The target is a bacterial protein of the gamma carbonic anhydrase family. The site is a patch made mostly of loops, together with the end of a helix near the C-terminus, and the binder is a 94-residue minibinder. All structures and binding changes here are computational predictions, not experimental observations.

Target sequence: MPAARRPLPGARRPVPGARCPLPGARCPLPGARCPVPGYNHPFMLRPYRGQWPQLDASVFIDQSAQVIGDVTIGPESSVWMNCVVRGDVHHIRIGAQSNVQDGTIVHVMRGTHPTTIGDKVTIGHGCLIHGCTIDDRCLIGMGAIVLNGAVIGADSIVAAGTLVTERTVVPPRSLVMGSPGKVRRELTDAEVASILDYAARYVGYRLDYMAPEDSRG

Starting binder: MNLEELEKLVEKAFKKIKELIEENDIEGSIEELIKLKKEIEEKGLKVLMLYIQDLSKKERPGLVVVEFPDGEQEEIIVFLEINEPIQLEKYPIR

The predicted pose of the binder on its target:
């Protein structure tokens, strides 16, 4: 016999309230009037329990990204395609001129581990950044994983695909490689300079992406 | 400042912002958004969100979320489309 889904007898259901025409209607959406069937809030920026992301006006966030809750992002930073930056169960702080590249997930550990990303930080494609501290002027190579309580000291490079395990403390000016990640050596002056070049490049890229399509007519 | 005055301030600012974006003056548009935030705050409102979102290269809606001194919150969505007149919609939050 096929299982049938039936409403419970006598269950009270809210009657849909007022009709929700736009504009001027009342909707039960966060900060909006009654929902209209098929209505979607046009923004990828969402509050969590009343807390809105705090974004500098100069920040670029791609339309395919999601930025949720207790997130602060400083000037000239950018969040790229298919990223998730979710500050729901703890806070996320991202400084100035930092970039979070395509497919990266930035999250936190409930009550115990926020995520802090400093200034001029480049986080490559497809990273998992979870409950950690990344100090200023770091380059996190694509596909790297940085876990709860890890600290990446300033002016460091985490090589592509590196797994930085929980509570690992990386001194400033380090090259970290492997799974599990180990400090291999200090960075050269040229490598430190390259980190700054990457950050500066993305400051420019974000402006290009903020411009209207085909603005050159 | 009351809601009607806020709407006029937002509308005026976003008309200028739209012009700047259409002229490809992205940095100028950012400066106007910063100026708008300051003007709202100087009028005694708390700005909870003020941001222009790129839904597409043409559709650039603005999200303005404020809290009035009495604790009431309002959400204004500015429908900004390149080469079209702007439109505002408002939604009380609480």
């Amino acid at each position: 016999m096929p299982a049938a889904r039936r409403p419970l007898p006598g269950a009270r259901r809210p009657v849909p309230g007022a009709r929700c025409p736009l504009p001027g209607a009342r909707c039960p959406l966060p900060g909006a009037r009654c929902p209209v069937p098929g209505y979607n809030h046009p923004f990828m920026l969402r509050p969590y329990r009343g807390q809105w992301p705090q974004l500098d006006a100069s920040v670029f966030i791609d339309q395919s990204a999601q930025v949720i809750g207790d997130v602060t992002i400083g000037p000239e930073s950018s969040v790229w395609m298919n990223c998730v930056v979710r500050g729901d169960v703890h806070h996320i702080r991202i400084g100035a001129q930092s970039n979070v590249q395509d497919g990266t997930i930035v999250h936190v550990m409930r009550g115990t581990h926020p995520t802090t990303i400093g200034d001029k930080v480049t986080i490559g494609h497809g990273c998992l950044i979870h409950g950690c501290t990344i100090d200023d002027r770091c380059l996190i190579g694509m596909g790297a994983i940085v876990l709860n309580g890890a600290v990446i000291g300033a002016d460091s490079i985490v090589a592509a695909g590196t797994l930085v395990t929980e509570r690992t403390v990386v001194p400033p000016r380090s090259l970290v490689m492997g799974s599990p990640g180990k400090v291999r050596r200090e960075l050269t002056d040229a490598e430190v300079a390259s980190i700054l070049d990457y950050a500066a490049r993305y400051v420019g890229y974000r402006l290009d992406y903020m411009a209207p399509e085909d603005s050159r007519g | 400042m009351n809601l009607e005055e806020l709407e006029k301030l937002v509308e005026k600012a976003f008309k200028k912002i739209k012009e700047l974006i259409e002229e490809n003056d992205i940095e100028g548009s950012i400066e106007e958004l910063i100026k708008l935030k300051k003007e709202i705050e100087e009028k005694g409102l708390k700005v909870l969100m003020l941001y222009i979102q790129d839904l597409s290269k043409k559709e650039r809606p603005g999200l303005v979320v404020v809290e009035f001194p009495d604790g009431e919150q309002e959400e204004i969505i500015v429908f900004l489309e390149i080469n079209e007149p702007i439109q505002l919609e408002k939604y009380p939050i609480r």

At the start, the binder's first strand runs along the target loops, with binder L48, M49, Y51 and Q53 facing them. Its helices meet target A57, S58 and the stretch from L207 to P212. This design is the first baseline, and each variant is built on, and compared with, the best design so far.

P61R/L88I is predicted to bind much better. Binder P61, on the second strand, rests against target F43. The arginine gives that up and, in a shifted pose, lies near the like-charged target R33, while binder position 88 has no steady contact in either form. These contacts don't explain the gain, and neither mutation can take the credit alone. Both go into the baseline.

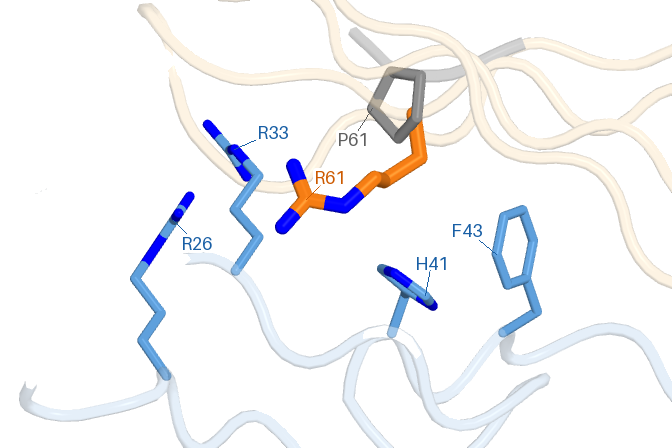
Binder P61R with target R26, R33, H41 and F43, showing the old side chain in gray, the new one in orange and target residues in blue. Dashes in these pictures mark polar contacts in a single prediction; only those that persist from model to model count as bonds in the text.

Y51N/I82K is expected to reduce affinity. Binder Y51 lies against target M44, L45 and L55 and hydrogen bonds to the backbone of V59 and I61. Asparagine keeps only the L45 contact, probably because it is too short to span the site. Binder loop position 82 loses a faint touch on target P212, and binder K57 loses its backbone hydrogen bonds as the pose moves. The baseline stays.

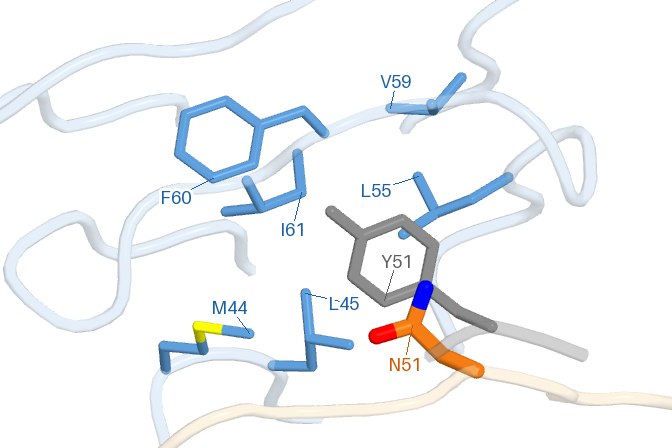
Binder Y51N among target M44, L45, L55, V59 and I61.

With L48F, the complex is predicted to be destabilized. Either side chain sits against target W52, and the backbone hydrogen bond to target Q54 survives. The larger, stiffer ring may fit less comfortably, but the contacts show no clear cause. Leucine is kept.

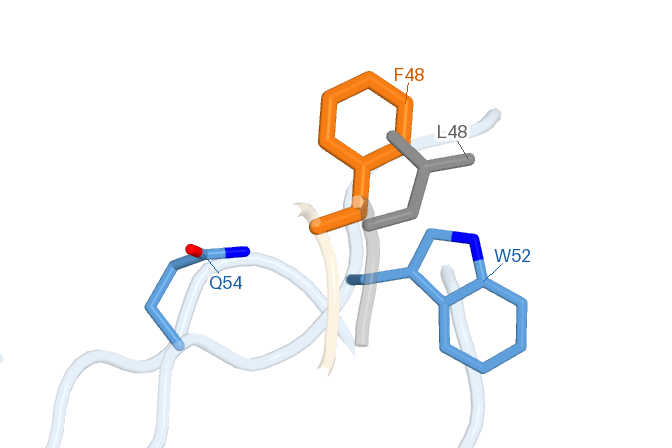
Binder L48F beside target W52 and Q54.

The variant N24G/Y51I is predicted to bind worse and is set aside. Isoleucine is hydrophobic but has no hydroxyl, so the hydrogen bonds to target V59 and I61 disappear, and of the packing partners only target L55 remains. Glycine in the binder loop also removes the contact N24 makes with target P212, so either mutation could contribute.

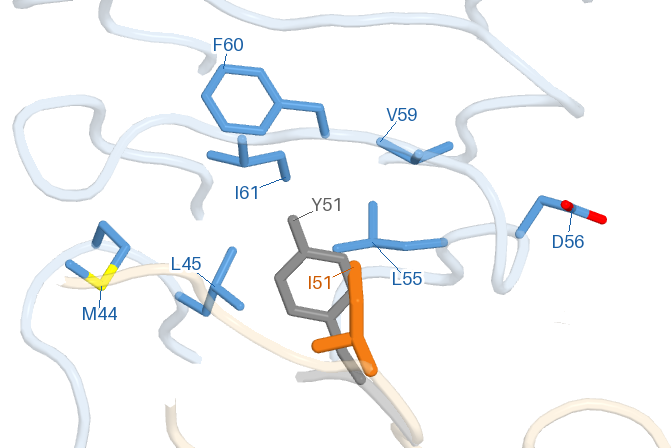
Binder Y51I with target M44, L45, L55, V59 and I61 around it.

Y51W on its own is expected to reduce affinity. Tryptophan keeps tyrosine's packing partners and adds target I61, but it hydrogen bonds only to target V59, and the pose shifts. This suggests that the shape of the ring and the placement of its polar group matter more than extra surface. Tyrosine stays.

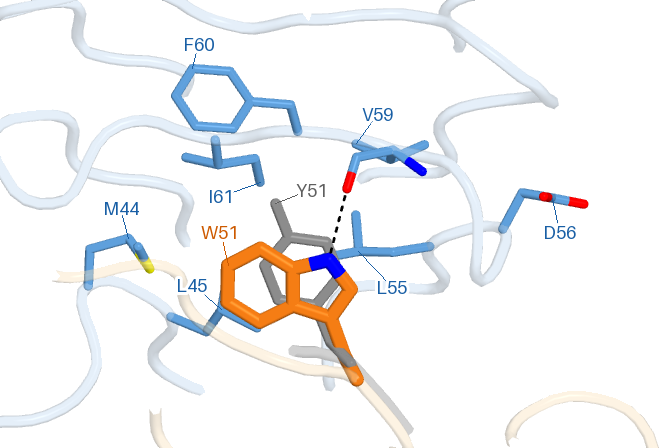
Binder Y51W near target M44, L45, L55 and V59 through I61.

V47A/E59H is predicted to bind much worse. In the baseline, binder V47 only grazes target Q54, and binder E59 only grazes target R33. The variant can't be placed reliably on the target, so there are no new contacts to interpret. Alanine's weaker preference for strands and the loss of a negative charge near arginine are both possible causes. Neither mutation is kept.

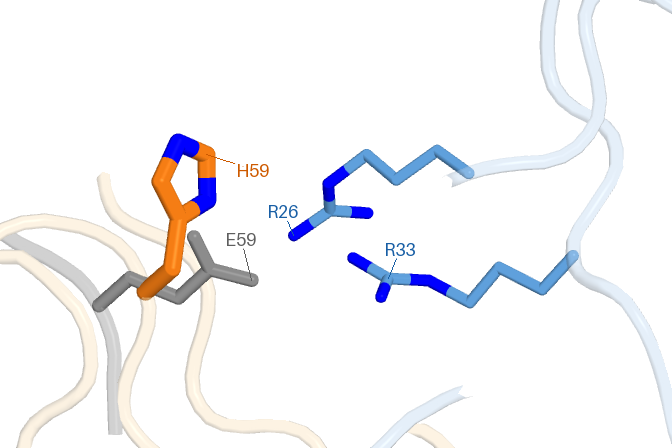
Binder E59H, laid onto the baseline's pose, with target R26 and R33.

For R60W/R61V, the prediction is a strongly destabilized complex. Binder R60 hydrogen bonds to the backbone of target M210 at the helix end, where exposed carbonyls generally suit a positive donor. Tryptophan trades that bond for contact with target P212, while the valine settles against target P42 in an altered pose. The new nonpolar contacts apparently don't make up for the arginines, which both stay.

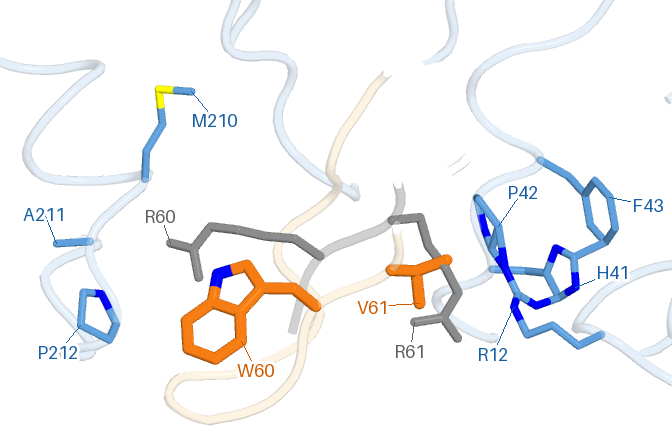
Binder R60W and R61V with target H41 through F43 and M210 through P212.

M49I/K57M is expected to lower affinity and is dropped. Binder K57 reaches from a loop to hydrogen bond with the backbone of target D208 and A211, lying along P212 and E213. Methionine has no amine to donate those bonds and retains only the E213 contact. The isoleucine adds target L45 to the W52 and P53 contacts of binder M49, but the pose moves and binder Y51 loses its bond to target V59. The lost hydrogen bonds are a plausible cause.

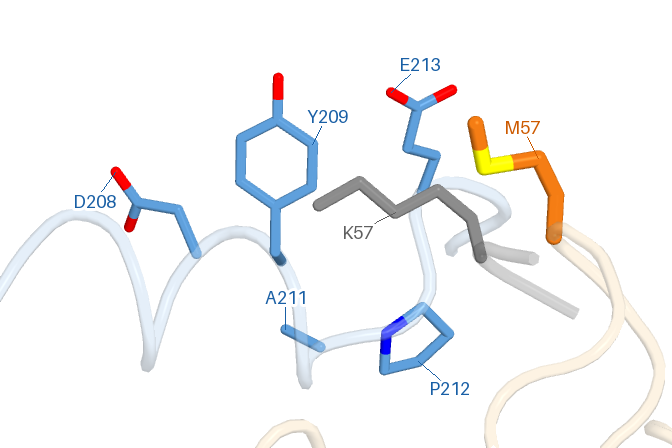
Binder K57M next to target D208, A211, P212 and E213.

A large drop in affinity is expected for L33F/E59F. Binder position 33, on the second helix, touches target A57 with either side chain, while position 59 loses its marginal contact with target R33. The pose changes, perhaps to accommodate the rings, but such small contact differences don't account for so large an effect. The baseline is unchanged.

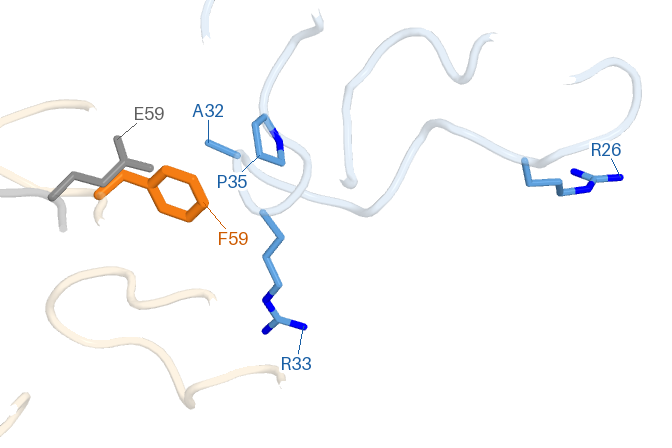
Binder E59F with target R26, A32, R33 and P35.

Q53R/I77S is predicted to destabilize the complex. Arginine lies against target M44 just as glutamine does, but the small, polar serine loses the contact between binder I77, on the third strand, and target H41. The binder also repositions, and its K57 lets go of target D208, A211 and P212, so part of the cost may arise away from either mutation. The pair is discarded.

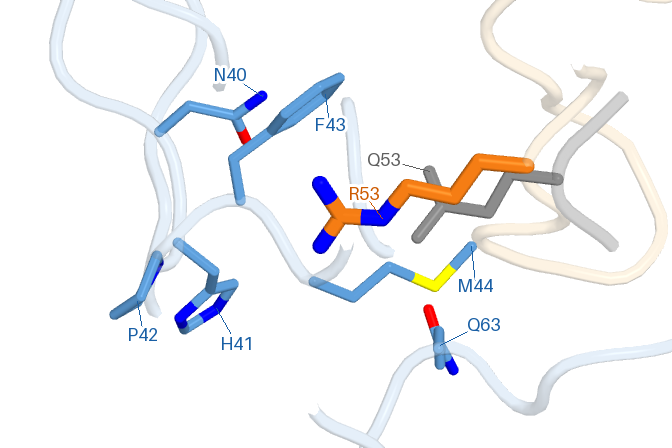
Binder Q53R alongside target N40 through M44 and Q63.

The pair R61I/L63F is predicted to bind worse. The isoleucine removes the like-charge pairing with target R33 and meets target L22. Phenylalanine swaps a glancing contact with target W52 for packing against H41 and L45, and the pose shifts. These changes look favorable on paper, so the contacts leave the outcome unexplained. The baseline holds.

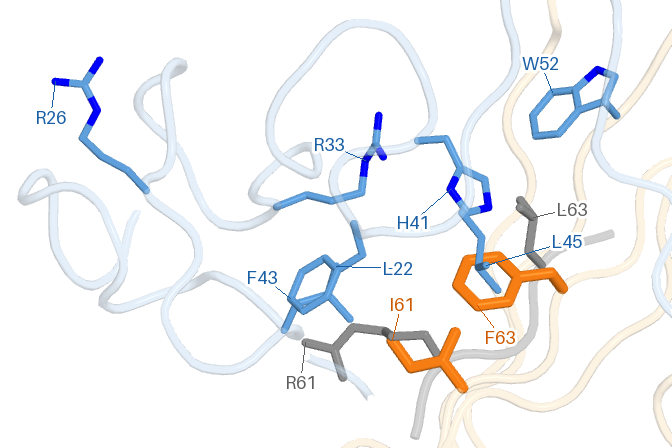
Binder R61I and L63F with target L22, R33, H41, L45 and W52.

With K57I/I77L, affinity is expected to fall. Isoleucine at binder position 57 can't form lysine's hydrogen bonds to target D208 and A211, and it only brushes P212. Leucine at 77 exchanges target H41 for N40 and P42. A salt bridge appears between binder E89 and target R33, but it apparently doesn't compensate, and neither mutation carries forward.

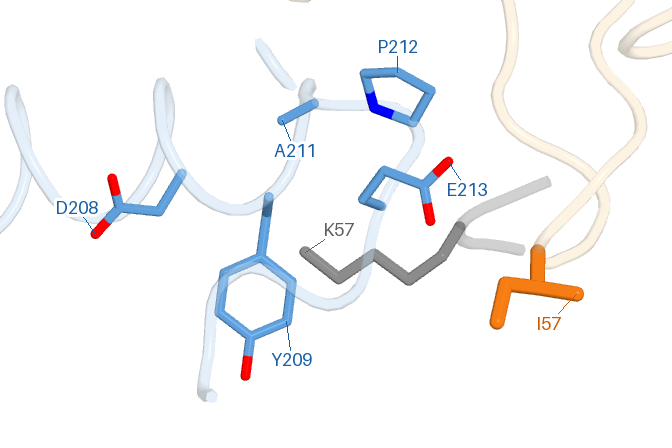
Binder K57I beside target D208, Y209 and A211 through E213.

R61F/I82K is predicted to destabilize the complex greatly. Neither new side chain finds a steady partner, the light contact of binder I82 with target P212 goes, and binder K57 loses its backbone hydrogen bonds in the shifted pose. That same loss occurs in Y51N/I82K, hinting that lysine at 82 disturbs this corner, although no variant isolates it. Both mutations are left out.

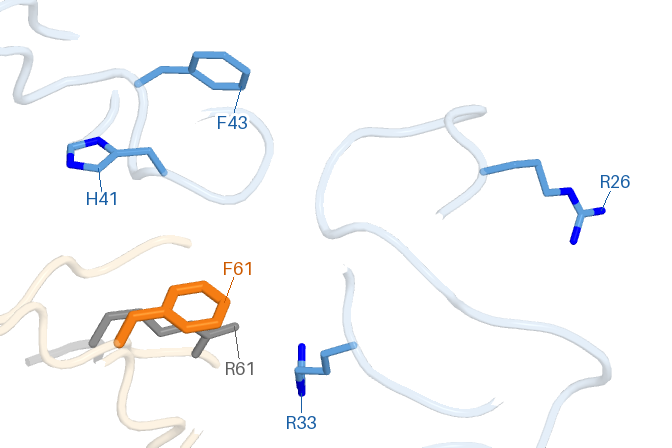
Binder R61F with target R26, R33, H41 and F43.

The single mutation Y91W is predicted to bind worse. Binder Y91, on the fourth strand, has no steady target contact in the baseline, whereas tryptophan reaches target N40 and the pose moves. An added contact is no guarantee of improvement, and the reason for the loss is unclear. Tyrosine remains.

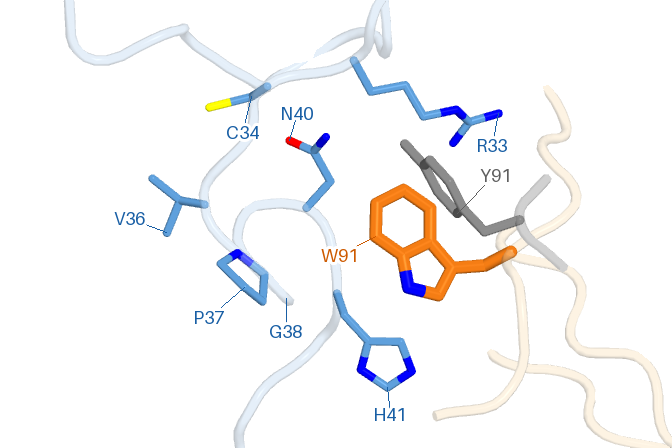
Binder Y91W near target V36 through G38, N40 and H41.

G62A/E89Q is expected to reduce affinity, so the baseline stands. Neither binder position holds a steady contact with the target before or after. Elsewhere, binder Y51 gains packing against target I61 but loses its hydrogen bond to V59, and binder R60 picks up target P212. An indirect effect of the added methyl group or the removed charge is possible, but the cause is uncertain.

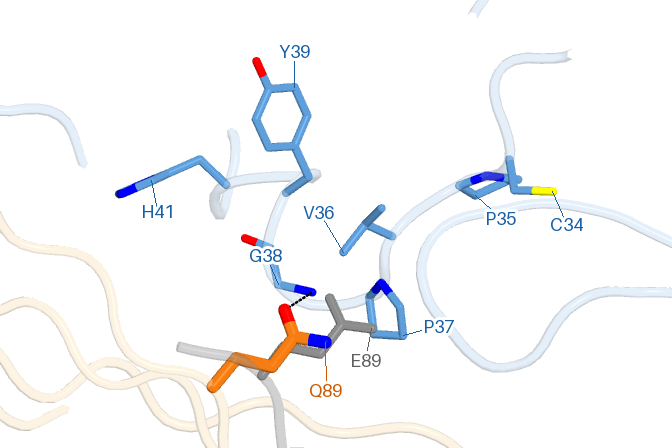
Binder E89Q with target C34 through Y39 and H41.

I34R/K90S is expected to enhance affinity. Binder I34, on the second helix, makes a nonpolar contact with target A57. With the pose adjusted, arginine instead forms a salt bridge with target D56 and a hydrogen bond with S58, a natural use of a long, positive side chain at a polar loop. Binder position 90 has no steady contact either way, so I34R is the likelier contributor, though it isn't tested alone. Both mutations join the baseline.

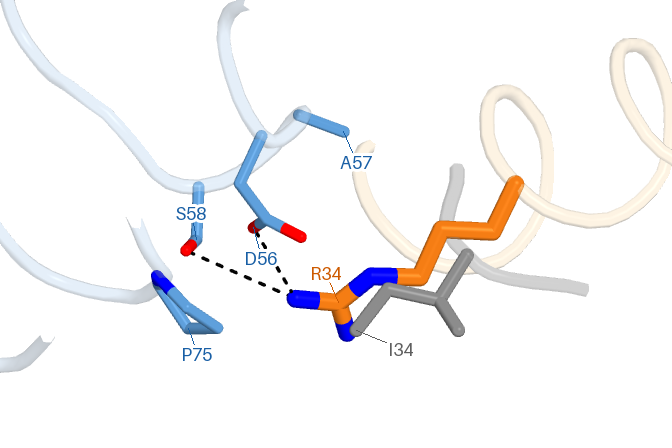
Binder I34R with target D56, A57, S58 and P75.

M49L is predicted to stabilize the complex. In the updated baseline, binder M49 touches target L45, W52 and P53, while leucine contacts only W52 as the pose shifts. Leucine has fewer rotatable bonds and may be cheaper to hold in place, but the contacts themselves don't explain the gain. The mutation is kept.

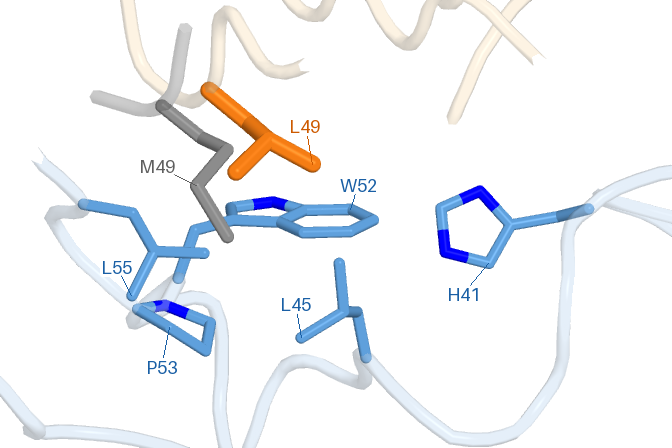
Binder M49L among target L45, W52, P53 and L55.

The best design overall is I34R/M49L/P61R/L88I/K90S, which is predicted to bind much better than the start and has a confidently modelled interface.

Final binder: MNLEELEKLVEKAFKKIKELIEENDIEGSIEELRKLKKEIEEKGLKVLLLYIQDLSKKERRGLVVVEFPDGEQEEIIVFLEINEPIQIESYPIR

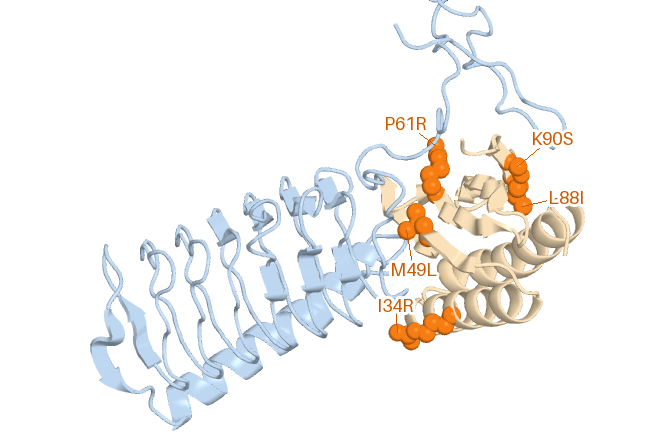
The whole final complex, with the target in pale blue, the binder in pale orange and side chains that differ from the start as orange spheres.

For this target, the predictions favor a binder strand that combines hydrophobic packing with hydrogen bonds to the target backbone. Tyrosine is preferred at binder position 51, where it reaches both target V59 and I61. Next to target W52, leucine is favored over phenylalanine at binder position 48 and over methionine at 49. Nonpolar binder helix residues I21, I26, I30 and L33 cover target A57 and the region around M210.

Around that core, the predictions favor long, positive hydrogen bond donors: binder R34 for target D56 and S58, and binder K57 and R60 for the backbone at the end of the target helix. They also lean toward binder R61, which ends up against target P42, and binder I77, beside target N40 and H41. These preferences come from paired mutations, so they are less certain.

The changes to avoid, going by the predictions, are replacing those donors with hydrophobic residues and putting larger aromatics at binder positions 48, 51 or 91. More tentatively, they argue against removing binder E59 or placing lysine at 82.